Replacements in an antibody Fv directed at FliL

The target is the flagellar protein FliL from Ectothiorhodospira: MKTSTYILPPLLAMMLLFASAQVAWAGDGDYPGYIALEPALVVNLDNPRRAQFLQIQAQFYVETAADAERVQRHMPVIRDRMITYFGGRDPDKVRGAQERERMRAEVLDHLREAMEETTGAPSVSNLYFTGFVVQ

The starting Fv, numbered sequentially along each chain, is: VH: EVQLVQSGAEVKKPGASVKVSCKASGYTSDYYAIYWVRQAPGQGLEWIGEIEIDWNVTNFNEKFKSRATLTVDTSTSTAYLELSSLRSEDTAVYYCARKGKEIYWGQGTLVTVSS VL: DIQMTQSPSSLSASVGDRVTITCKASQNISKFLAWFQQKPGKAPKGLIRSGKTLESGVPSRFSGSGSGTDFTLTISSLQPEDFATYYCQQYARRPWTFGQGTKVEIK

Backbone model:
Amino acid sequence: MKTSTYILPPLLAMMLLFASAQVAWAGDGDYPGYIALEPALVVNLDNPRRAQFLQIQAQFYVETAADAERVQRHMPVIRDRMITYFGGRDPDKVRGAQERERMRAEVLDHLREAMEETTGAPSVSNLYFTGFVVQ
Amino acid sequence: EVQLVQSGAEVKKPGASVKVSCKASGYTSDYYAIYWVRQAPGQGLEWIGEIEIDWNVTNFNEKFKSRATLTVDTSTSTAYLELSSLRSEDTAVYYCARKGKEIYWGQGTLVTVSS
Amino acid sequence: DIQMTQSPSSLSASVGDRVTITCKASQNISKFLAWFQQKPGKAPKGLIRSGKTLESGVPSRFSGSGSGTDFTLTISSLQPEDFATYYCQQYARRPWTFGQGTKVEIK
């Protein structure tokens, strides 16, 4: 029964492609660049009458490959701080462009603090919302 | 406890190169960078650059970028600064520092550039 | 590059004095400022990170304050071991930069 053992070559090719991709990403000077918040963040808002949610899509601007690696490796910390910052807010106080900009700047500072505490470097240079929807 | 031990003092002629080593003990899985800083006699501190240990990623102060090379040997936990085309104004104590949550400094390496 | 300016360049003080050193950044650095102590012939020692957070083992007579562009290091009651040069350093944006230093001398 030789036919079942011939599947190994495709898995080896996949592993080699994966290894090549990792080597390519270890380059110096490929930045600044962006890292997406994936999946989008969904948090509960404080509405005593009904469940309301805020859905956030964002990108993180990073200066160096090392900063990018710190952000990707510690994405759970970043997500936790964003949940803590946005969760439980008054739905009426998260609407509007001025409110969104104020929250963006403030949460960016919180993320930079968390990254500095975790890794020794602020790592995230800027934050951009690509989706910010109350539902 | 984290310690950084640097190589000994060096005397070089103008135009030569120097390679300073910085061996770290107490290696962890946390990310950290090795900073390189120098201090000319009677002067302040000047950041040369940094290297991220796990990824061999470097950033330089533009002043040094054309003459400095930062490397790491992860098997020995040793970082290296190489500075080429030495001039008398490169006479300084060269420090490495390990920056993670906290910062730990090496003892310094005096490099003297003289005829 | 972000320039860091310390004031004063030097000062003379007695044991027990309150000492204040200022550091001004040329751009907003939020709270990403460290303070270092250096004694002659010795490596720098971290005192404060994030503007006001004391490093491990640093005595409580040291405190930091400020955010944005204006920062202060305070020694509430100067001790004999505190006569040294003090540096601020920003780590908000590369390249990392130091202040020129403040030498604290025995009066």

All structures and outcomes here come from computational prediction, and none has been measured in an assay.

The first mutant carries VL W96L, in CDR-L3, where the tryptophan has no consistent contact with the target. The prediction reads as no real difference in affinity. Leucine makes no steady contact either, which may explain the tolerance, although VL Ser30 loses a hydrogen bond to target Asp109. The starting design remains the incumbent, the best so far.

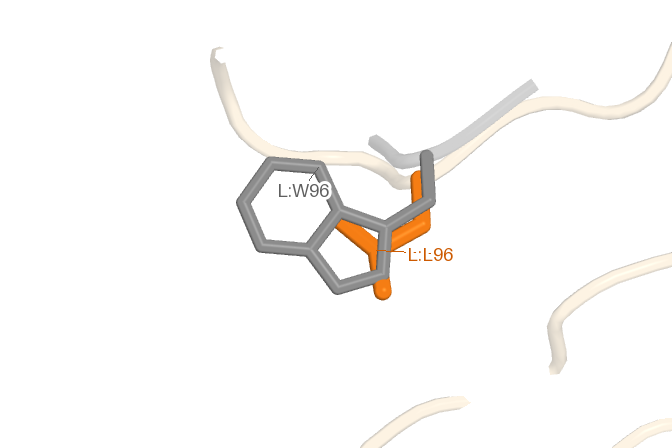
VL W96L, with the old side chain gray and the new one orange; target residues, otherwise blue, are too distant to be drawn. Throughout, dashed lines are the polar contacts of just the one model drawn; the text goes by what most predictions agree on, which may be fewer bonds.

VH Y31E replaces a CDR-H1 tyrosine that rests against target Arg70, Arg73 and His74. Predicted affinity is classed as improved. Glu31 forms a salt bridge with Arg73 and a hydrogen bond to His74, so a carboxylate appears to suit this basic patch better than an aromatic ring. The Fv shifts and loses the salt bridge from VL Lys31 to target Glu113. This mutant becomes the incumbent.

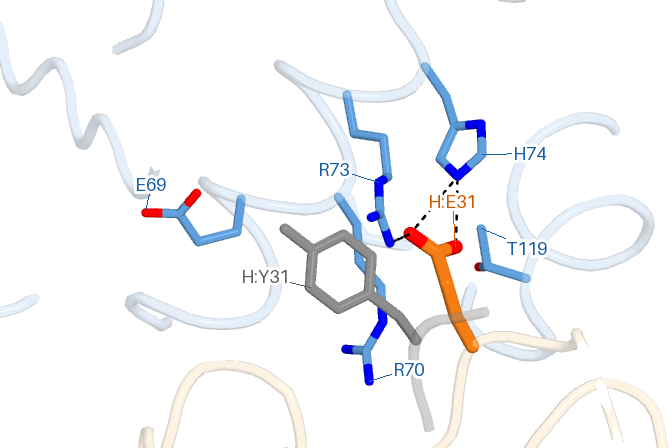
VH Y31E beside target Arg70, Arg73 and His74.

The next mutant pairs VH D30T with VL F32Y. VH Asp30 has no steady partner, while VL Phe32, in CDR-L1, lies against target Arg112, Glu113, Glu116 and Pro122. Modelled against the target, it shows a large loss in affinity. Tyr32 keeps most of those contacts, and Thr30 grazes target Arg73. The Fv moves, gaining salt bridges elsewhere but losing the backbone hydrogen bond from VL Ala92 to target Arg112. The added hydroxyl may fit poorly, but the contacts do not explain so large a loss.

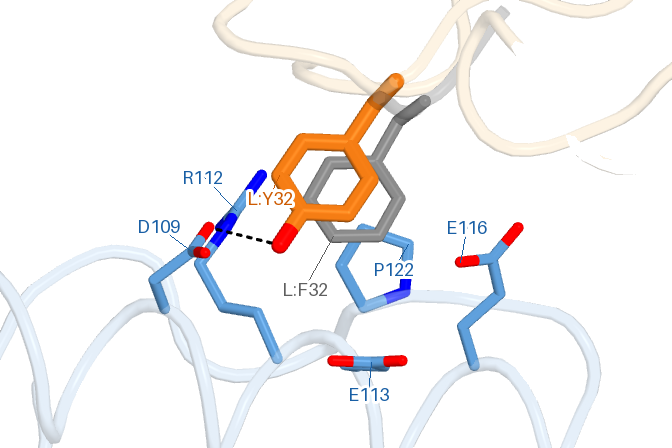
VL F32Y with target Arg112, Glu113, Glu116 and Pro122.

VH D54A removes a CDR-H2 carboxylate that only brushes target Arg73. The computed affinity is probably no different. Alanine is similarly peripheral, and VH Asp30 picks up a salt bridge with Arg73, perhaps compensating for the missing charge. The incumbent stays.

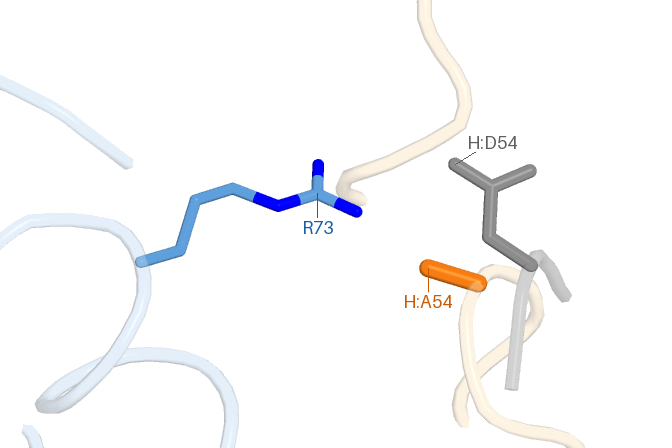
VH D54A near target Arg73.

VH Y32S and VH E52K come together. Tyr32 has no lasting contact, whereas Glu52, in CDR-H2, forms a salt bridge with target Arg70. Predicted affinity is severely compromised. Ser32 stays out of contact, and in a shifted pose Lys52 touches target Ala66 and pairs with target Glu69, but sits close to target Arg73. Charge reversal beside the arginines is the likely cause, though the serine's effect cannot be separated.

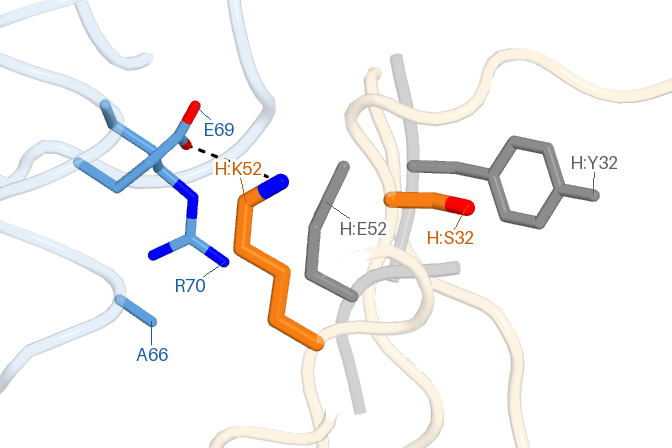
VH E52K and Y32S with target Ala66, Glu69 and Arg70.

VH N59L and VH K99Q alter a CDR-H2 asparagine resting on target Thr64 and a CDR-H3 lysine that hydrogen-bonds to the backbone of target Gly120. Against the target, this mutant gives a large computed loss in affinity. Leu59 still meets Thr64, and Gln99 touches Gly120 without the hydrogen bond. The Fv repositions, losing contacts from VL Arg94 to target Glu63 and Thr64, and from VH Val57 to target Ala65. Either replacement could have loosened this edge of the interface.

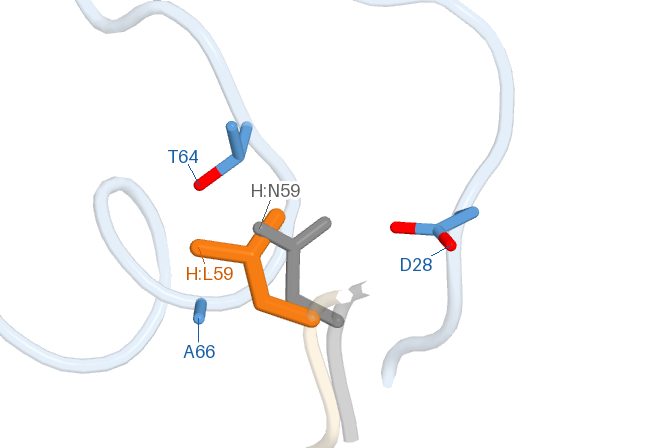
VH N59L with target Asp28, Thr64 and Ala66.

VL R49Y changes a framework arginine at the fringe of target Glu116. It accompanies VL Y91L, whose CDR-L3 tyrosine hydrogen-bonds to Glu116 and lies against both it and target Pro122. The prediction points to a loss in affinity. Tyr49 finds no steady partner, and Leu91 scarcely reaches Pro122. Leucine lacks the tyrosine's reach and hydroxyl, so losing the hold on Glu116 is a plausible cause, although both replacements may contribute.

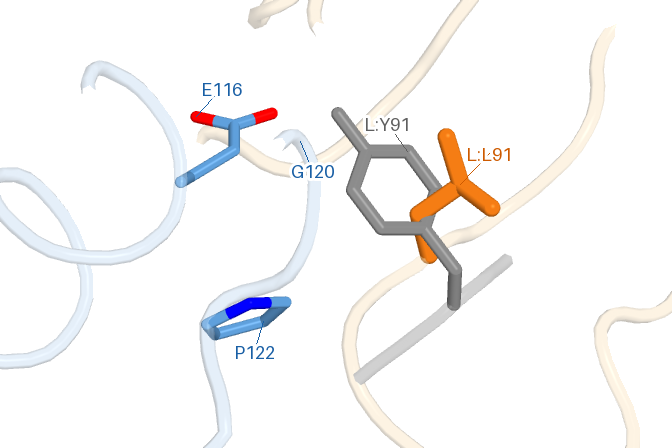
VL Y91L with target Glu116, Gly120 and Pro122.

Still on the VH Y31E background, VH I53T is combined with VL R94S. Ile53 makes no regular contact. Arg94, in CDR-L3, forms salt bridges with target Glu63 and Asp67, makes a backbone hydrogen bond to Glu63 and touches Thr64, but lies near target Arg70. The predicted affinity class is improved. Thr53 makes no steady contact and Ser94 only skims Thr64, yet the pose changes: VH Glu50 now pairs with Arg70, VH Glu52 settles against it, and VH Glu31 reaches target Thr119. Removing a positive charge near Arg70 may outweigh the lost salt bridges, though neither replacement is tested alone. Both enter the incumbent.

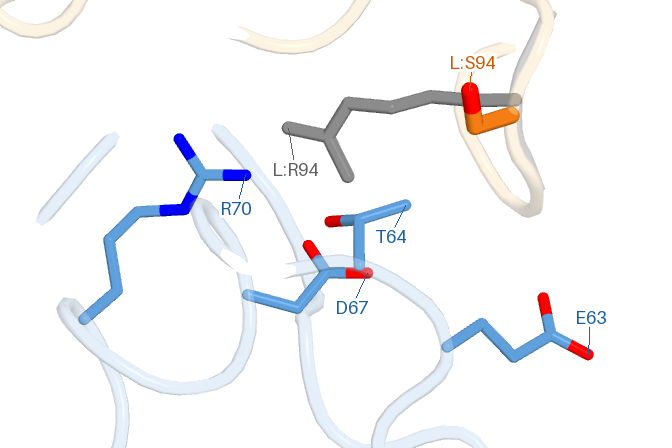
VL R94S with target Glu63, Thr64, Asp67 and Arg70.

VH K99R and VL F32G replace a lysine now resting on target Gly120 and the phenylalanine covering target Arg112, Glu116 and Pro122. Modelled against the target, the mutant suffers a large loss in affinity. Arg99 keeps the Gly120 contact, but Gly32 has no steady contact, and VH Glu52 loses its salt bridge with target Arg70. The missing aromatic surface is the likeliest explanation, although the arginine may share responsibility.

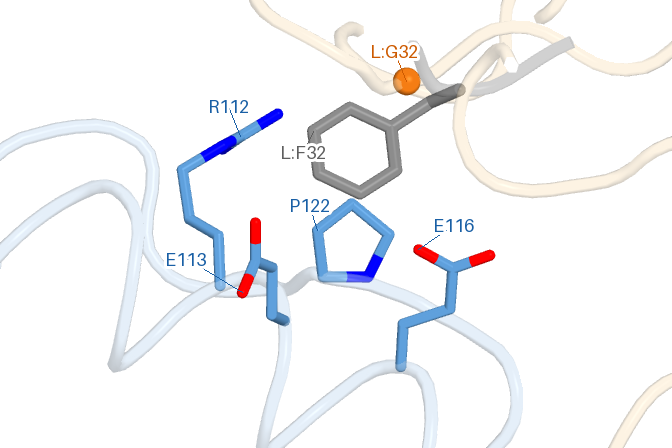
VL F32G with target Arg112, Glu113, Glu116 and Pro122.

VL R93K exchanges a CDR-L3 arginine that lies against target Glu63 and forms a salt bridge with it. The prediction suggests no real difference in affinity. Lysine keeps the salt bridge, so either positive side chain seems to serve. The incumbent retains arginine.

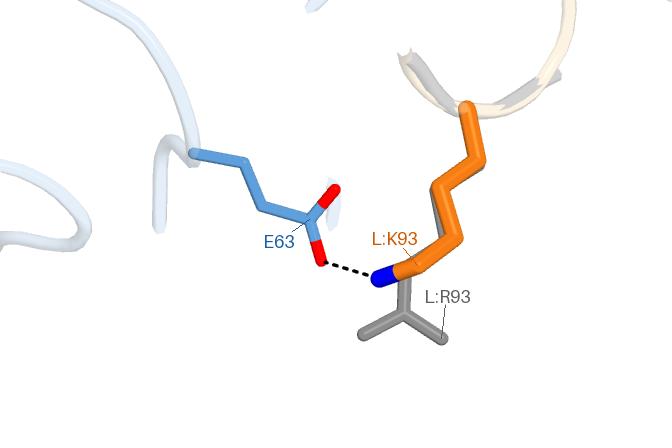
VL R93K beside target Glu63.

VH E52Y is tested with VH K99L. Glu52 now bridges target Arg70 and Arg73 while lying near the like-charged target Glu69, and Lys99 touches target Gly120. Computed affinity is classed as compromised. Tyr52 contacts target Ala66 and hydrogen-bonds to Arg70, and Leu99 stays against Gly120. The salt bridges at position 52 disappear, however, as does that between VH Glu31 and Arg73. Weaker charge pairing probably contributes, with the leucine's share unresolved.

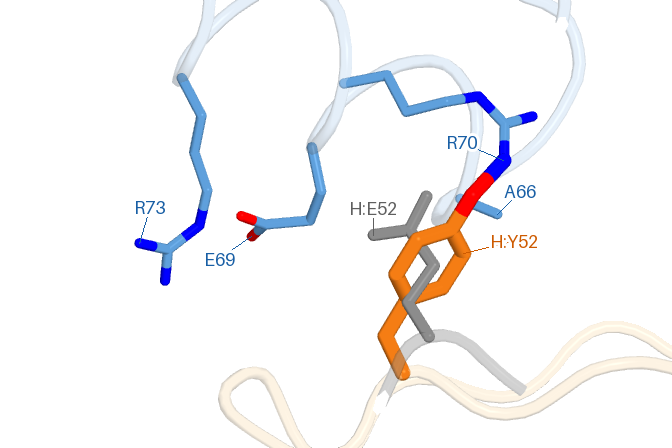
VH E52Y with target Ala66, Glu69, Arg70 and Arg73.

VH E31D shortens the acid that engages target Arg73, His74 and Thr119, while VH K101W replaces a CDR-H3 lysine that just reaches target Glu117. Against the target, the pair yields a predicted gain in affinity. Asp31 preserves the glutamate's interactions and adds a backbone-to-backbone hydrogen bond with target Thr118. Trp101 lies against target Glu116 and Glu117, and VH Asp54 takes over from VH Trp55 in contacting target Glu69. The shorter acid may draw its loop closer, and the indole may cover more of the helix. Their effects are not separated, and both are carried forward.

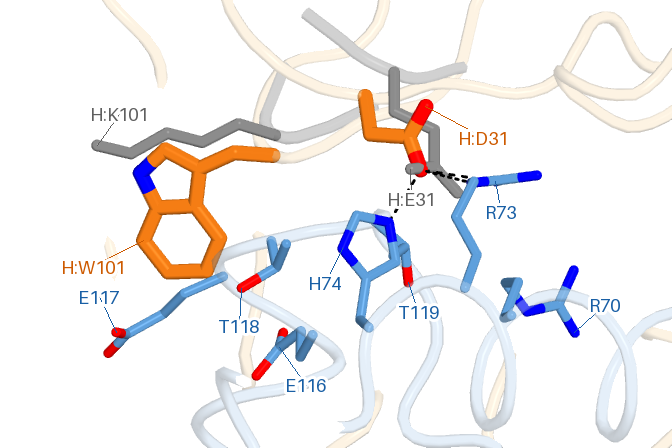
VH E31D and K101W with target Arg73, His74, Glu116, Glu117, Thr118 and Thr119.

VH K99Q is next made alone, at a lysine that now only brushes target Thr119 and Gly120. The modelled affinity reads as essentially the same. Gln99 is also marginal, while VH Trp55 gains contacts and VH Asp31 loses its hydrogen bond to target His74. This tolerance casts suspicion on N59L in the earlier pair, although Lys99 then had a hydrogen bond to lose. The incumbent is unchanged.

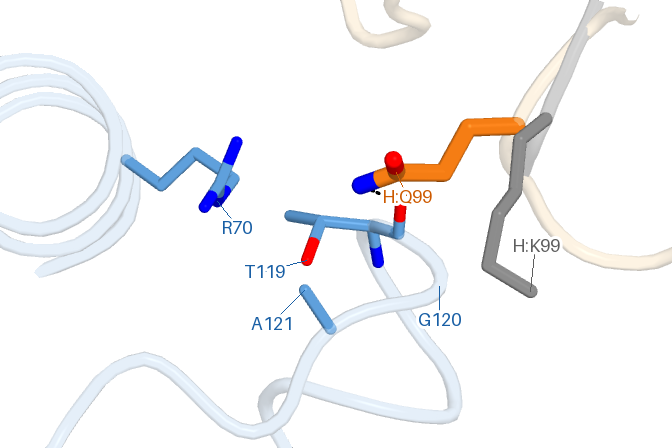
VH K99Q with target Arg70, Thr119, Gly120 and Ala121.

VL S50H and VL R93Y replace a CDR-L2 serine hydrogen-bonded to target Glu116 and the arginine paired with target Glu63. Predicted affinity is compromised. In a shifted pose, His50 keeps the hydrogen bond and touches target Glu113, while Tyr93 meets target Glu63 and Ser125 without a salt bridge. The added packing may fail to repay that lost charge pair, or the bulkier histidine may displace the Fv.

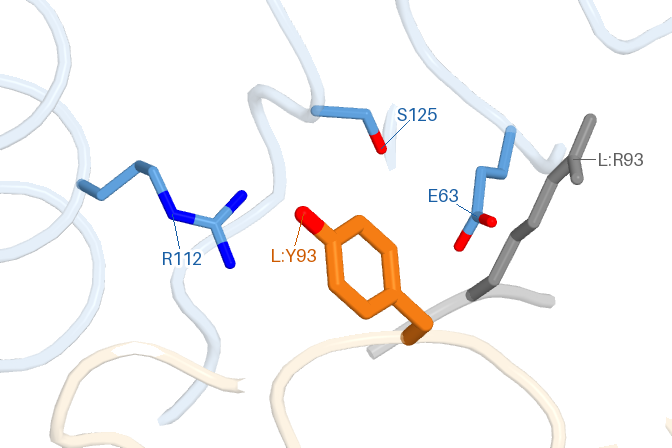
VL R93Y with target Glu63, Arg112 and Ser125.

VH E50N replaces a CDR-H2 glutamate that forms a salt bridge with target Arg70. Modelled against the target, this mutant shows a loss in affinity. The shorter, neutral Asn50 hardly reaches target Ala66 or Arg70. VH Tyr35 gains a hydrogen bond to Arg70, apparently an inadequate substitute for the salt bridge.

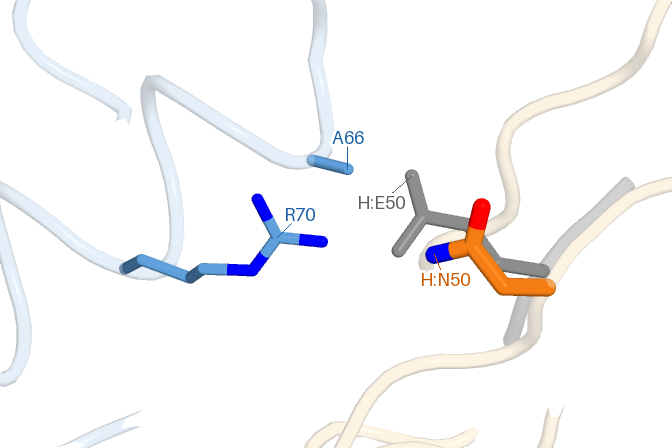
VH E50N with target Ala66 and Arg70.

The best design overall carries VH Y31D, I53T and K101W with VL R94S. Its interface is modelled with confidence, and its predicted binding is far better than that of the starting Fv.

Its sequence is: VH: EVQLVQSGAEVKKPGASVKVSCKASGYTSDDYAIYWVRQAPGQGLEWIGEIETDWNVTNFNEKFKSRATLTVDTSTSTAYLELSSLRSEDTAVYYCARKGWEIYWGQGTLVTVSS VL: DIQMTQSPSSLSASVGDRVTITCKASQNISKFLAWFQQKPGKAPKGLIRSGKTLESGVPSRFSGSGSGTDFTLTISSLQPEDFATYYCQQYARSPWTFGQGTKVEIK

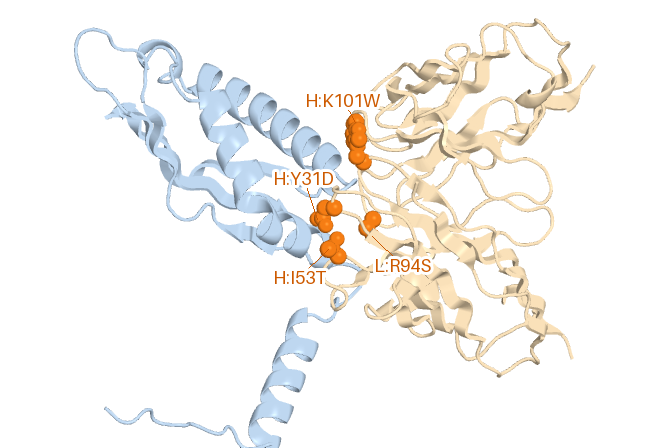
The final complex, with the target pale blue, the Fv pale orange and side chains that differ from the start as orange spheres.

The predictions favor an acidic VH surface facing target Arg70, Arg73 and His74, with carboxylates at VH 31, 50 and 52. Single replacements support this at 31 and 50, while the evidence at 52 comes from paired ones. In the final model, VH Thr53 adds a hydrogen bond to Arg73. Around target Glu116, Glu117 and Pro122, the favored design places aromatic rings, namely VH Trp101, VL Phe32 and VL Tyr91, with hydroxyls from VL Tyr91 and Ser50 bonding to Glu116. Target Glu63 accepts either arginine or lysine at VL 93, and a small neutral residue appears to suit VL 94, where arginine lies close to target Arg70.

VH 54, VH 99 and VL 96 each tolerate the single replacement tried. The predictions argue against neutralizing or reversing the VH acids that pair with Arg70. Less certainly, because the replacements come in pairs, they also disfavor glycine or tyrosine at VL 32, leucine at VL 91 or VH 59, and loss of the positive charge at VL 93.